# Reading the interface of a minibinder for a Collinsella RloB domain-containing protein

Target, an RloB domain-containing protein from Collinsella (possibly one domain of it): MSVAKNLKRGKPKKSAGDVLFVAVEGKTEEDYISALRRKYRIPGQRLMIHNVGNGPASEVGRFLKELSGNKRYQGVCSSIDYKWCVADTEWEHGWKDCAARPDEIPSRGSSKTLWALSSASFERWLLLHYVPSPPKVNAKRLAAELSKYLPGYSPQHKGLTDQQASELMERLPVALKHAERIRESGCDNDDAFTDVDLLVRQIVAMNSGPLLQ

Starting minibinder, 64 residues: SHREAIDEAERIEDPEEALARLAEIYLGILEDFARGGPPVPAELMDRSWDLMVEFWREIERARQ

Modelled complex:
């Protein structure tokens, strides 16, 4: 005969800030977001990272919608304030049909999935850590460009080493300034853009400590 | 402990039974977080969501 344990330990946490769920498609993206989480000492409960592996990041929206309709999981799903998908336009061929590029972060609690897209690939965002305007080239060429700046980077080696992640984190204020200039100028287009800066700004803002200024 | 329960579940020979047991353990971790429970390591939170997605994918396959 089991005795039900009715121990109430919870405190309201809604005033503590936002909870983000971030789906990523590759190891490099996962390592980058993990490095942000470590740098800003964000608890895992506030920033959750899921690598979709070989599946498309677009599955995250369908997954979370189905779970939120299930009474067993509804409480867990309702605790997520923002849902992000980090994806390359090279891999998400139908991205224009199922994802709108955000121009601002929506209200807290929106069911909308936010897309942090990079055209043609995540390396465009990484290049902004080193150059103010990455070239308008395909993903293979972006990776080759990045290898000129990020020591030890190779397109054949998935992920980021701790030293590579540290290099990128040191340059984060520069990357954000470069992305802001591009966004304000209106110079980006469907073939050469990244919206990862919006996700990064939200993550940086989750820490009530010093901003990158 | 969650670690002990996870280790036991990973020893289950039947993959469907193992996955179902692991999904229950990790759901419990997520429920504790949703109720404002104590902090958990980031890797455990990430693993919990990885398991929920895997379990969901198995359910989707069974519906076909």
């Amino acid at each position: 005969m089991s005795v039900a344990k009715n121990l109430k330990r919870g405190k309201p946490k809604k005033s503590a800030g936002d909870v983000l769920f971030v789906a990523v498609e590759g190891k490099t993206e996962e390592d980058y977001i993990s490095a942000l989480r470590r740098k800003y000492r964000i608890p895992g409960q506030r920033l959750m990272i899921h690598n979709v592996g070989n599946g498309p990041a677009s599955e995250v929206g369908r997954f979370l919608k189905e779970l939120s309709g299930n009474k067993r999981y509804q409480g867990v799903c309702s605790s997520i304030d923002y849902k992000w998908c980090v994806a390359d336009t090279e891999w998400e061929h139908g991205w224009k049909d199922c994802a709108a590029r955000p121009d601002e972060i929506p209200s807290r609690g929106s069911s909308k999935t936010l897309w942090a897209l990079s055209s043609a690939s995540f390396e465009r965002w990484l290049l902004l850590h080193y150059v103010p305007s990455p070239p308008k080239v395909n993903a293979k060429r972006l990776a080759a460009e990045l290898s000129k700046y990020l020591p030890g980077y190779s397109p054949q080696h998935k992920g980021l080493t701790d030293q590579q992640a540290s290099e990128l984190m040191e340059r984060l204020p520069v990357a954000l300034k470069h992305a802001e200039r591009i966004r304000e100028s209106g110079c980006d287009n469907d073939d050469a853009f990244t919206d990862v800066d919006l996700l990064v700004r939200q993550i940086v803002a989750m820490n009530s400590g010093p901003l990158l200024q | 402990s969650h670690r002990e329960a996870i280790d036991e579940a990973e020893r289950i020979e039947d993959p469907e039974e193992a996955l179902a047991r692991l999904a229950e353990i990790y759901l419990g971790i997520l429920e504790d977080f949703a109720r404002g429970g104590p902090p958990v390591p980031a890797e455990l939170m990430d693993r919990s969501w990885d398991l929920m997605v895997e379990f969901w994918r198995e359910i989707e396959r069974a519906r076909q």

The site combines a target strand carrying Met48, Ile49 and His50 with helical residues such as Phe63 and Val76. Charged target residues, including Arg37, Glu59, Glu66 and Arg72, border this largely hydrophobic surface. The binder meets it with helices 2 and 3.

All structures and binding effects here are computed, and nothing is measured in an assay. Each variant makes a swap in the baseline, the best design so far, and is compared with it.

## Around the rim of the site

Is the A42D variant predicted to bind the target more strongly?

Result: No, it is predicted to bind more weakly. Binder Ala42, on helix 3, rests against target Arg37. An aspartate might seem a natural partner for arginine, but the variant has no reliable modelled placement, so its contacts cannot explain the loss.

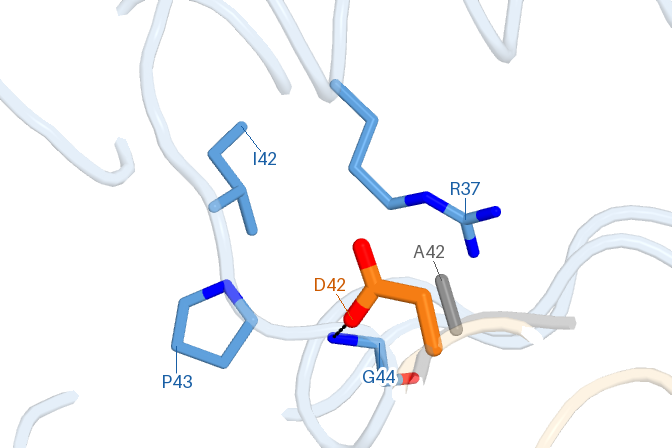
A42D, with the old side chain in gray, the new one in orange, and target Arg37, Ile42, Pro43 and Gly44 in blue. In every panel, a dashed line is a polar contact in that particular model; the discussion ignores those that don't recur across predictions.

Does R57N leave predicted binding increased, decreased or unchanged?

Result: Decreased. Binder Arg57 forms a salt bridge with target Glu59 and a hydrogen bond to the backbone of target Val52. Shorter, neutral asparagine probably cannot replace these links, though the variant's binding geometry is uncertain.

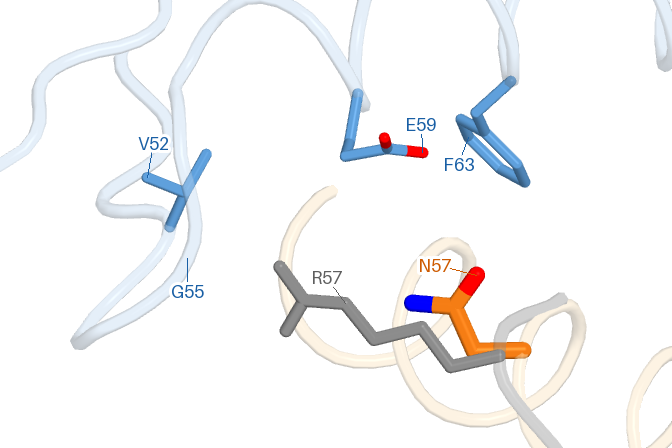
R57N beside target Val52, Gly55, Glu59 and Phe63.

Which better describes the modelled E31N variant: a stronger binder than the baseline, or a weaker one?

Result: A weaker one, by prediction. Binder Glu31, on helix 2, pairs with target Arg72. Removing its charge may be the cost, but there is no dependable complex to confirm this.

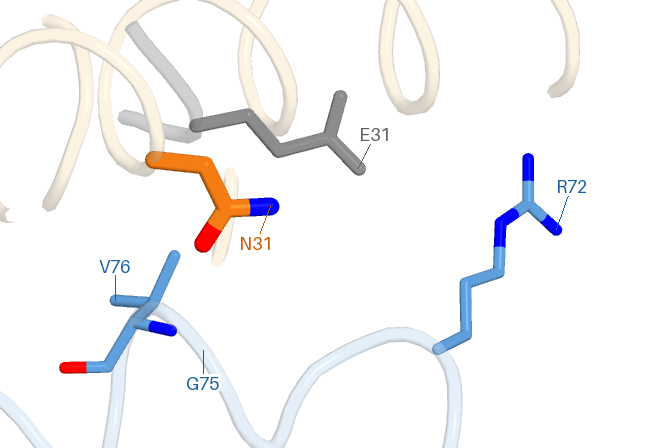
E31N beside target Arg72, Gly75 and Val76.

Is P38K likely to harm binding?

Result: Yes, it is predicted to be harmful. Binder Pro38 lies in a loop and only grazes target Gln45. Proline's rigidity may help shape that loop, although the lysine variant cannot be placed well enough to tell.

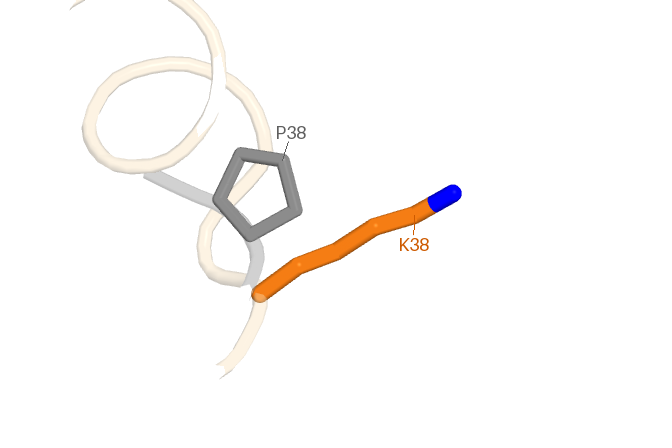
P38K, with no target residue near enough to be drawn.

Is the R63V variant expected to bind more strongly?

Result: No, weaker binding is expected. Binder Arg63, near the end of helix 3, forms a salt bridge with target Glu66. Valine cannot do so, but with the docking unresolved, the cause stays open.

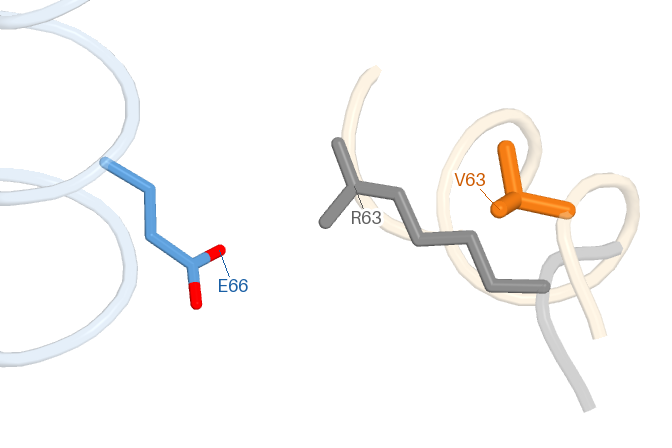
R63V beside target Glu66.

How would you classify predicted binding after A42E: increased, decreased or unchanged?

Result: Decreased. Glutamate offers more reach toward target Arg37 than aspartate, yet again no trustworthy arrangement emerges. Both acids lose to alanine, suggesting that binder position 42 suits something small and neutral. The starting design remains the baseline.

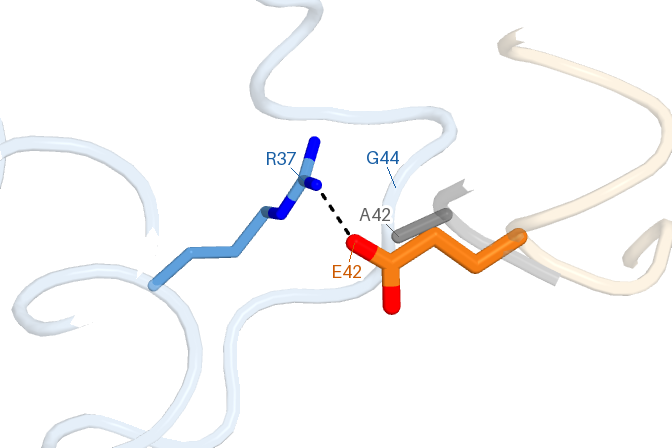
A42E beside target Arg37 and Gly44.

## The helix faces over target Val76 and His50

Is Y26F better described as a stronger predicted binder than the baseline, or a weaker one?

Result: A far stronger one, by prediction. Binder Tyr26, on helix 2, has no consistent target contact, whereas Phe26 lies against target Met48 and Val76. Dropping the hydroxyl plausibly lets the ring settle on this greasy patch without burying an unpaired polar group.

The binder also shifts. Its Leu19 reaches target Tyr73, its Leu27 moves from target Arg72 and Tyr73 to Gly75 and Val76, and its Glu24 loses a salt bridge with target Arg72. Y26F is carried forward into the baseline.

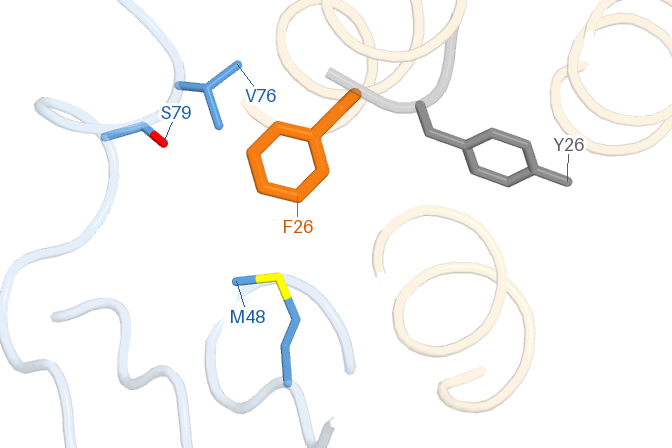
Y26F beside target Met48, Val76 and Ser79, with the old binder overlaid on the new pose.

Is L27R likely to be harmful to binding?

Result: Yes, the prediction is weaker binding. Binder Leu27 covers target Gly75 and Val76, while Arg27 keeps only Gly75. Losing the nonpolar contact with valine probably outweighs a new contact between binder Leu30 and target Ser79. Leucine stays.

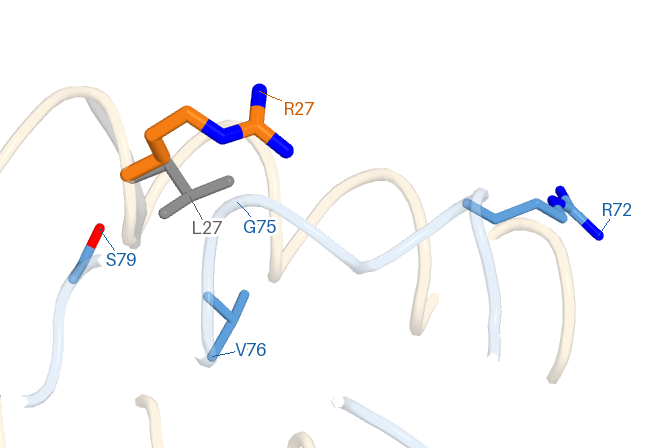
L27R beside target Arg72, Gly75, Val76 and Ser79.

Is the V53H variant predicted to bind the target more strongly?

Result: Yes, its computed binding is stronger. Binder Val53, on helix 3, touches target His50 and Phe63. Histidine keeps these contacts, reaches target Val52 and hydrogen-bonds to His50, so a polar ring seems to suit this partly aromatic, partly polar surface.

Elsewhere, binder Leu19, Leu30 and Met52 gain contacts with target Leu67, Met48 and Phe63, respectively. The binder's Pro38 to Val40 stretch gives up backbone hydrogen bonds to target Gln45 and contact with target Pro43. The baseline becomes Y26F+V53H.

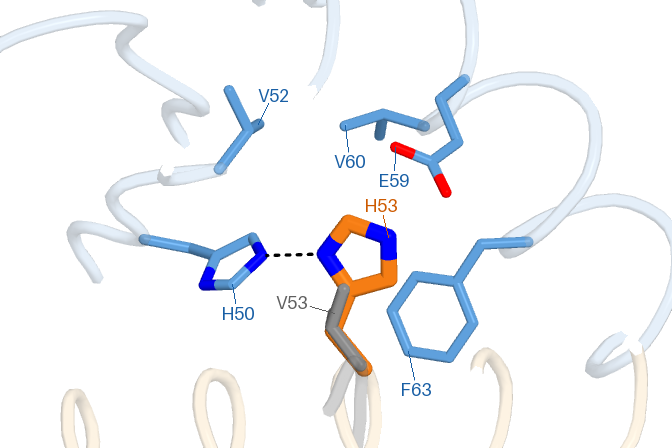
V53H beside target His50, Val52, Glu59 and Phe63.

## Charged side chains along the helices

With E16G, is modelled binding increased, decreased or unchanged?

Result: Essentially unchanged in the prediction. Binder Glu16, on helix 2, only brushes target Arg72 and Tyr73. Gly16 makes a backbone hydrogen bond to Arg72, while binder Leu19 loses target Leu67. These changes may cancel, and the swap is not kept.

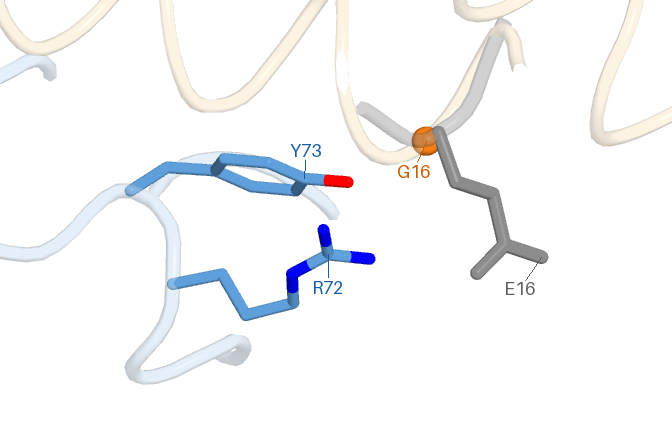
E16G beside target Arg72 and Tyr73.

Which better describes the modelled R63L variant: a stronger binder or a weaker one?

Result: Neither; it is predicted to bind about equally. Binder position 63 loses its salt bridge to target Glu66, which instead hydrogen-bonds to binder Trp56. Binder Trp49, Met52 and His53 also shed some packing. The bridge thus looks dispensable in this baseline, so its loss alone may not explain R63V in the starting design. Arg63 stays.

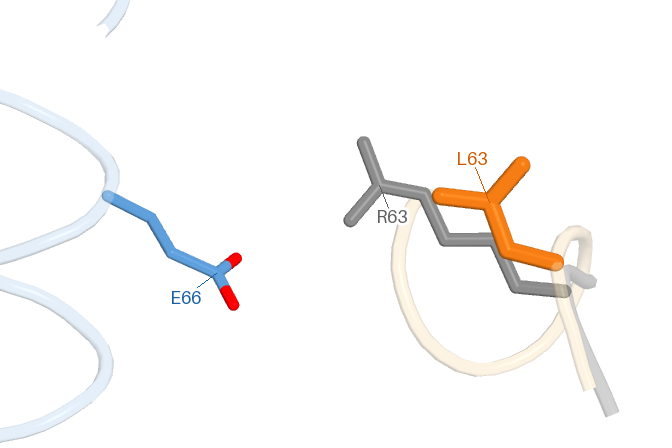
R63L beside target Glu66.

Is R35Q likely to damage binding?

Result: No, it is predicted to be neutral. Binder Arg35, on helix 2, only skims target Gly10, and glutamine finds no lasting partner. There seems little to lose here, and the baseline stands.

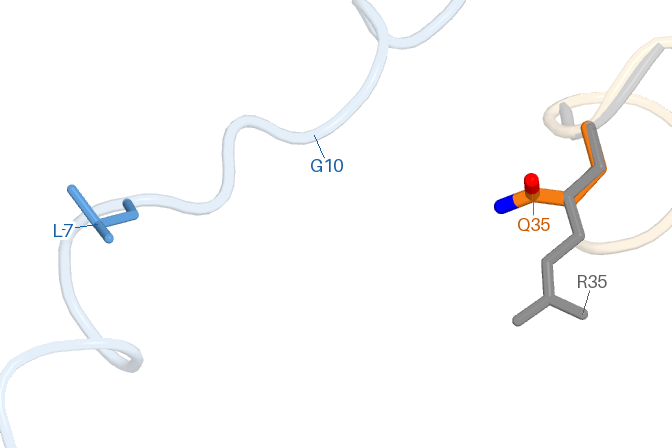
R35Q beside target Leu7 and Gly10.

Is the D46V variant expected to bind more tightly?

Result: No, it is expected to bind far more weakly. Binder Asp46, on helix 3, forms a salt bridge with target Arg37, sits against target Ile49 and hydrogen-bonds to its backbone. Valine has no polar group for this and makes only glancing contact with target Met48 and Ile49. Binder Leu19 and Leu30 lose packing too, and gains such as binder Phe26 reaching target Ile80 do not compensate.

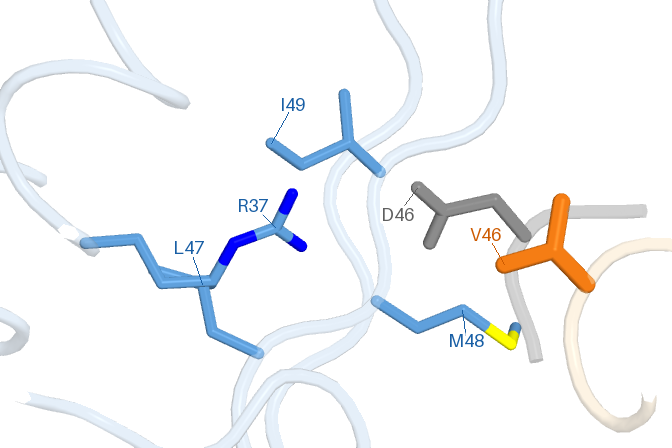
D46V beside target Arg37, Leu47, Met48 and Ile49.

Does E24R increase predicted binding, decrease it or leave it unchanged?

Result: Predicted binding is about unchanged. Binder Glu24 lost its partner when Y26F shifted the binder, and arginine finds no stable one either, which probably explains why reversing the charge is tolerated. Binder Glu16 gains a salt bridge to target Arg72 as binder Leu19 leaves target Leu67. The swap is not kept.

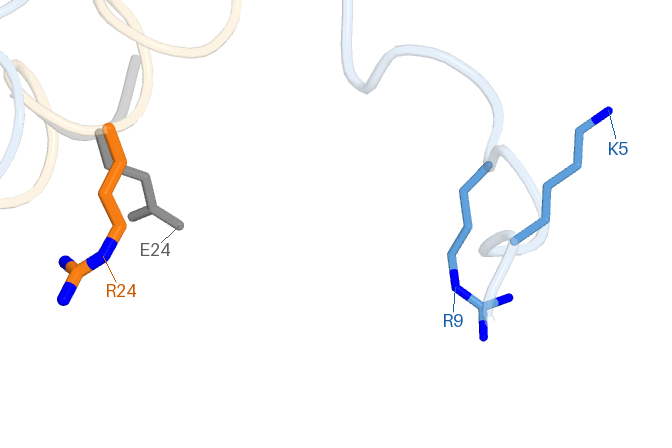
E24R with target Lys5 and Arg9.

Is the modelled E16A variant a stronger binder than the baseline, or a weaker one?

Result: Neither; its computed binding is comparable. Like glutamate, binder Ala16 lies at the fringe of target Arg72 and Tyr73. A new hydrogen bond from binder Arg35 to the backbone of target Arg9 brings no clear benefit. Together with E16G, this suggests that Glu16 contributes little, though it stays.

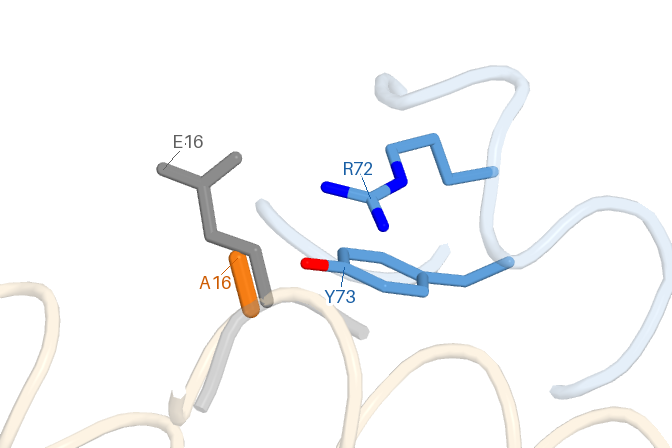
E16A beside target Arg72 and Tyr73.

Is D46L likely to hurt binding?

Result: Yes, a large loss is predicted. Binder Leu46 scarcely reaches target Ile49 and offers neither aspartate's hydrogen bond to that backbone nor its salt bridge to target Arg37. Binder Ala42 also parts from Arg37, amid other rearrangements. Valine and leucine both fare badly, which points to the missing carboxylate more than to side-chain size. Asp46 stays.

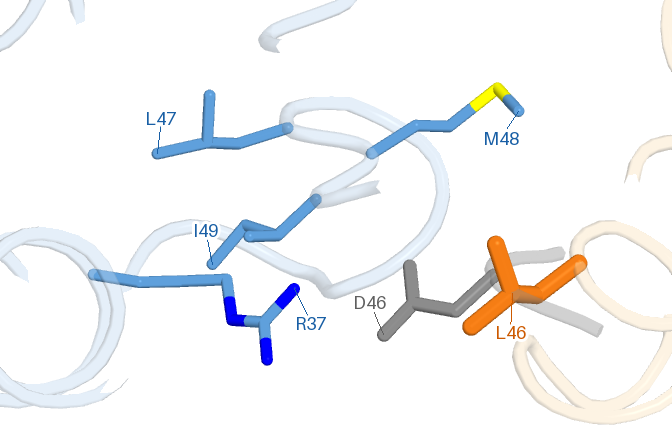
D46L beside target Arg37, Leu47, Met48 and Ile49.

## Against target Tyr73 and Phe63

Is the L19R variant predicted to hold the target more strongly?

Result: No, its predicted binding is far weaker. Binder Leu19, on helix 2, nestles against target Leu67 and Tyr73, whereas arginine makes no persistent contact. The binder shifts, pulling its Ala20 and Ala23 off Tyr73, and new contacts by its Leu27, Leu30 and Phe33 do not make up the difference. This nonpolar patch probably accommodates a charge poorly.

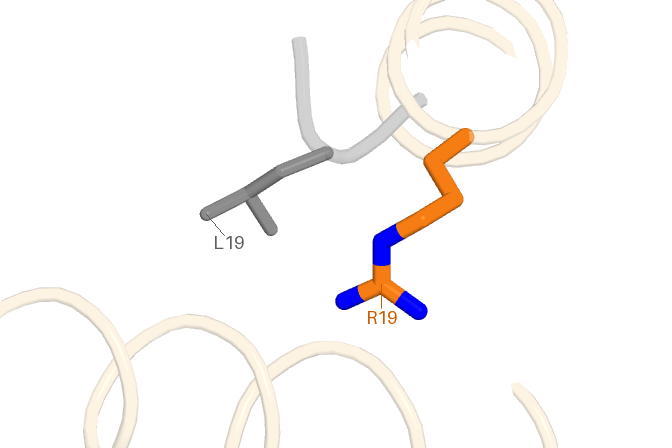
L19R, with the old binder overlaid on the new pose and no target residue near enough to be drawn.

After H53L, is computed binding increased, decreased or unchanged?

Result: Decreased, by prediction. Binder Leu53 still touches target His50 and Phe63 but loses the hydrogen bond to His50 and the contact with target Val52. The binder loop regains target Pro43 and Gln45, while binder Leu19 and Leu30 lose target Leu67 and Met48, undoing much of what V53H changed. Histidine beats both valine and leucine, suggesting that hydrophobic bulk alone is not enough.

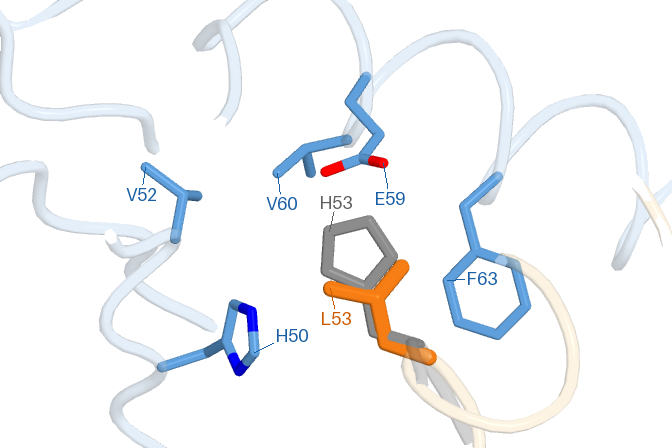
H53L beside target His50, Val52, Glu59 and Phe63.

## The interface as a whole

The best design is Y26F+V53H, predicted to bind far better than the start, with a confidently modelled interface.

Final sequence: SHREAIDEAERIEDPEEALARLAEIFLGILEDFARGGPPVPAELMDRSWDLMHEFWREIERARQ

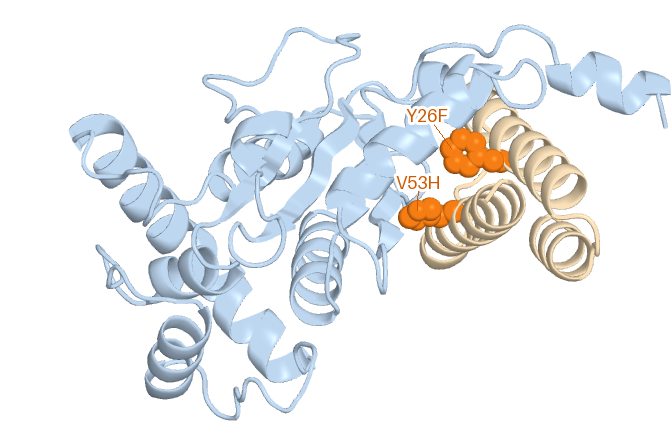
The final complex, with the target in pale blue, the binder in pale orange and the side chains changed by Y26F+V53H as orange spheres.

On binder helix 2, the predictions favor a nonpolar face: leucine at 19 against target Leu67 and Tyr73, phenylalanine at 26 against target Met48 and Val76, and leucine at 27 against target Gly75 and Val76.

On helix 3, they favor well-placed polar groups: aspartate at 46 for target Arg37 and the Ile49 backbone, histidine at 53 for target His50, and, judging from the starting design, arginine at 57 for target Glu59 and the Val52 backbone. Binder Trp49 and Trp56 pack broadly around target Phe63, though no swap tests them.

The predictions argue against arginine at binder positions 19 and 27, tyrosine at 26, and aliphatic side chains at 46 and 53. Less structurally certain results from the starting design also favor keeping Glu31 and Pro38 and avoiding acids at 42 and valine at 63. Binder positions 16, 24 and 35 tolerate the swaps tried, with no predicted gain.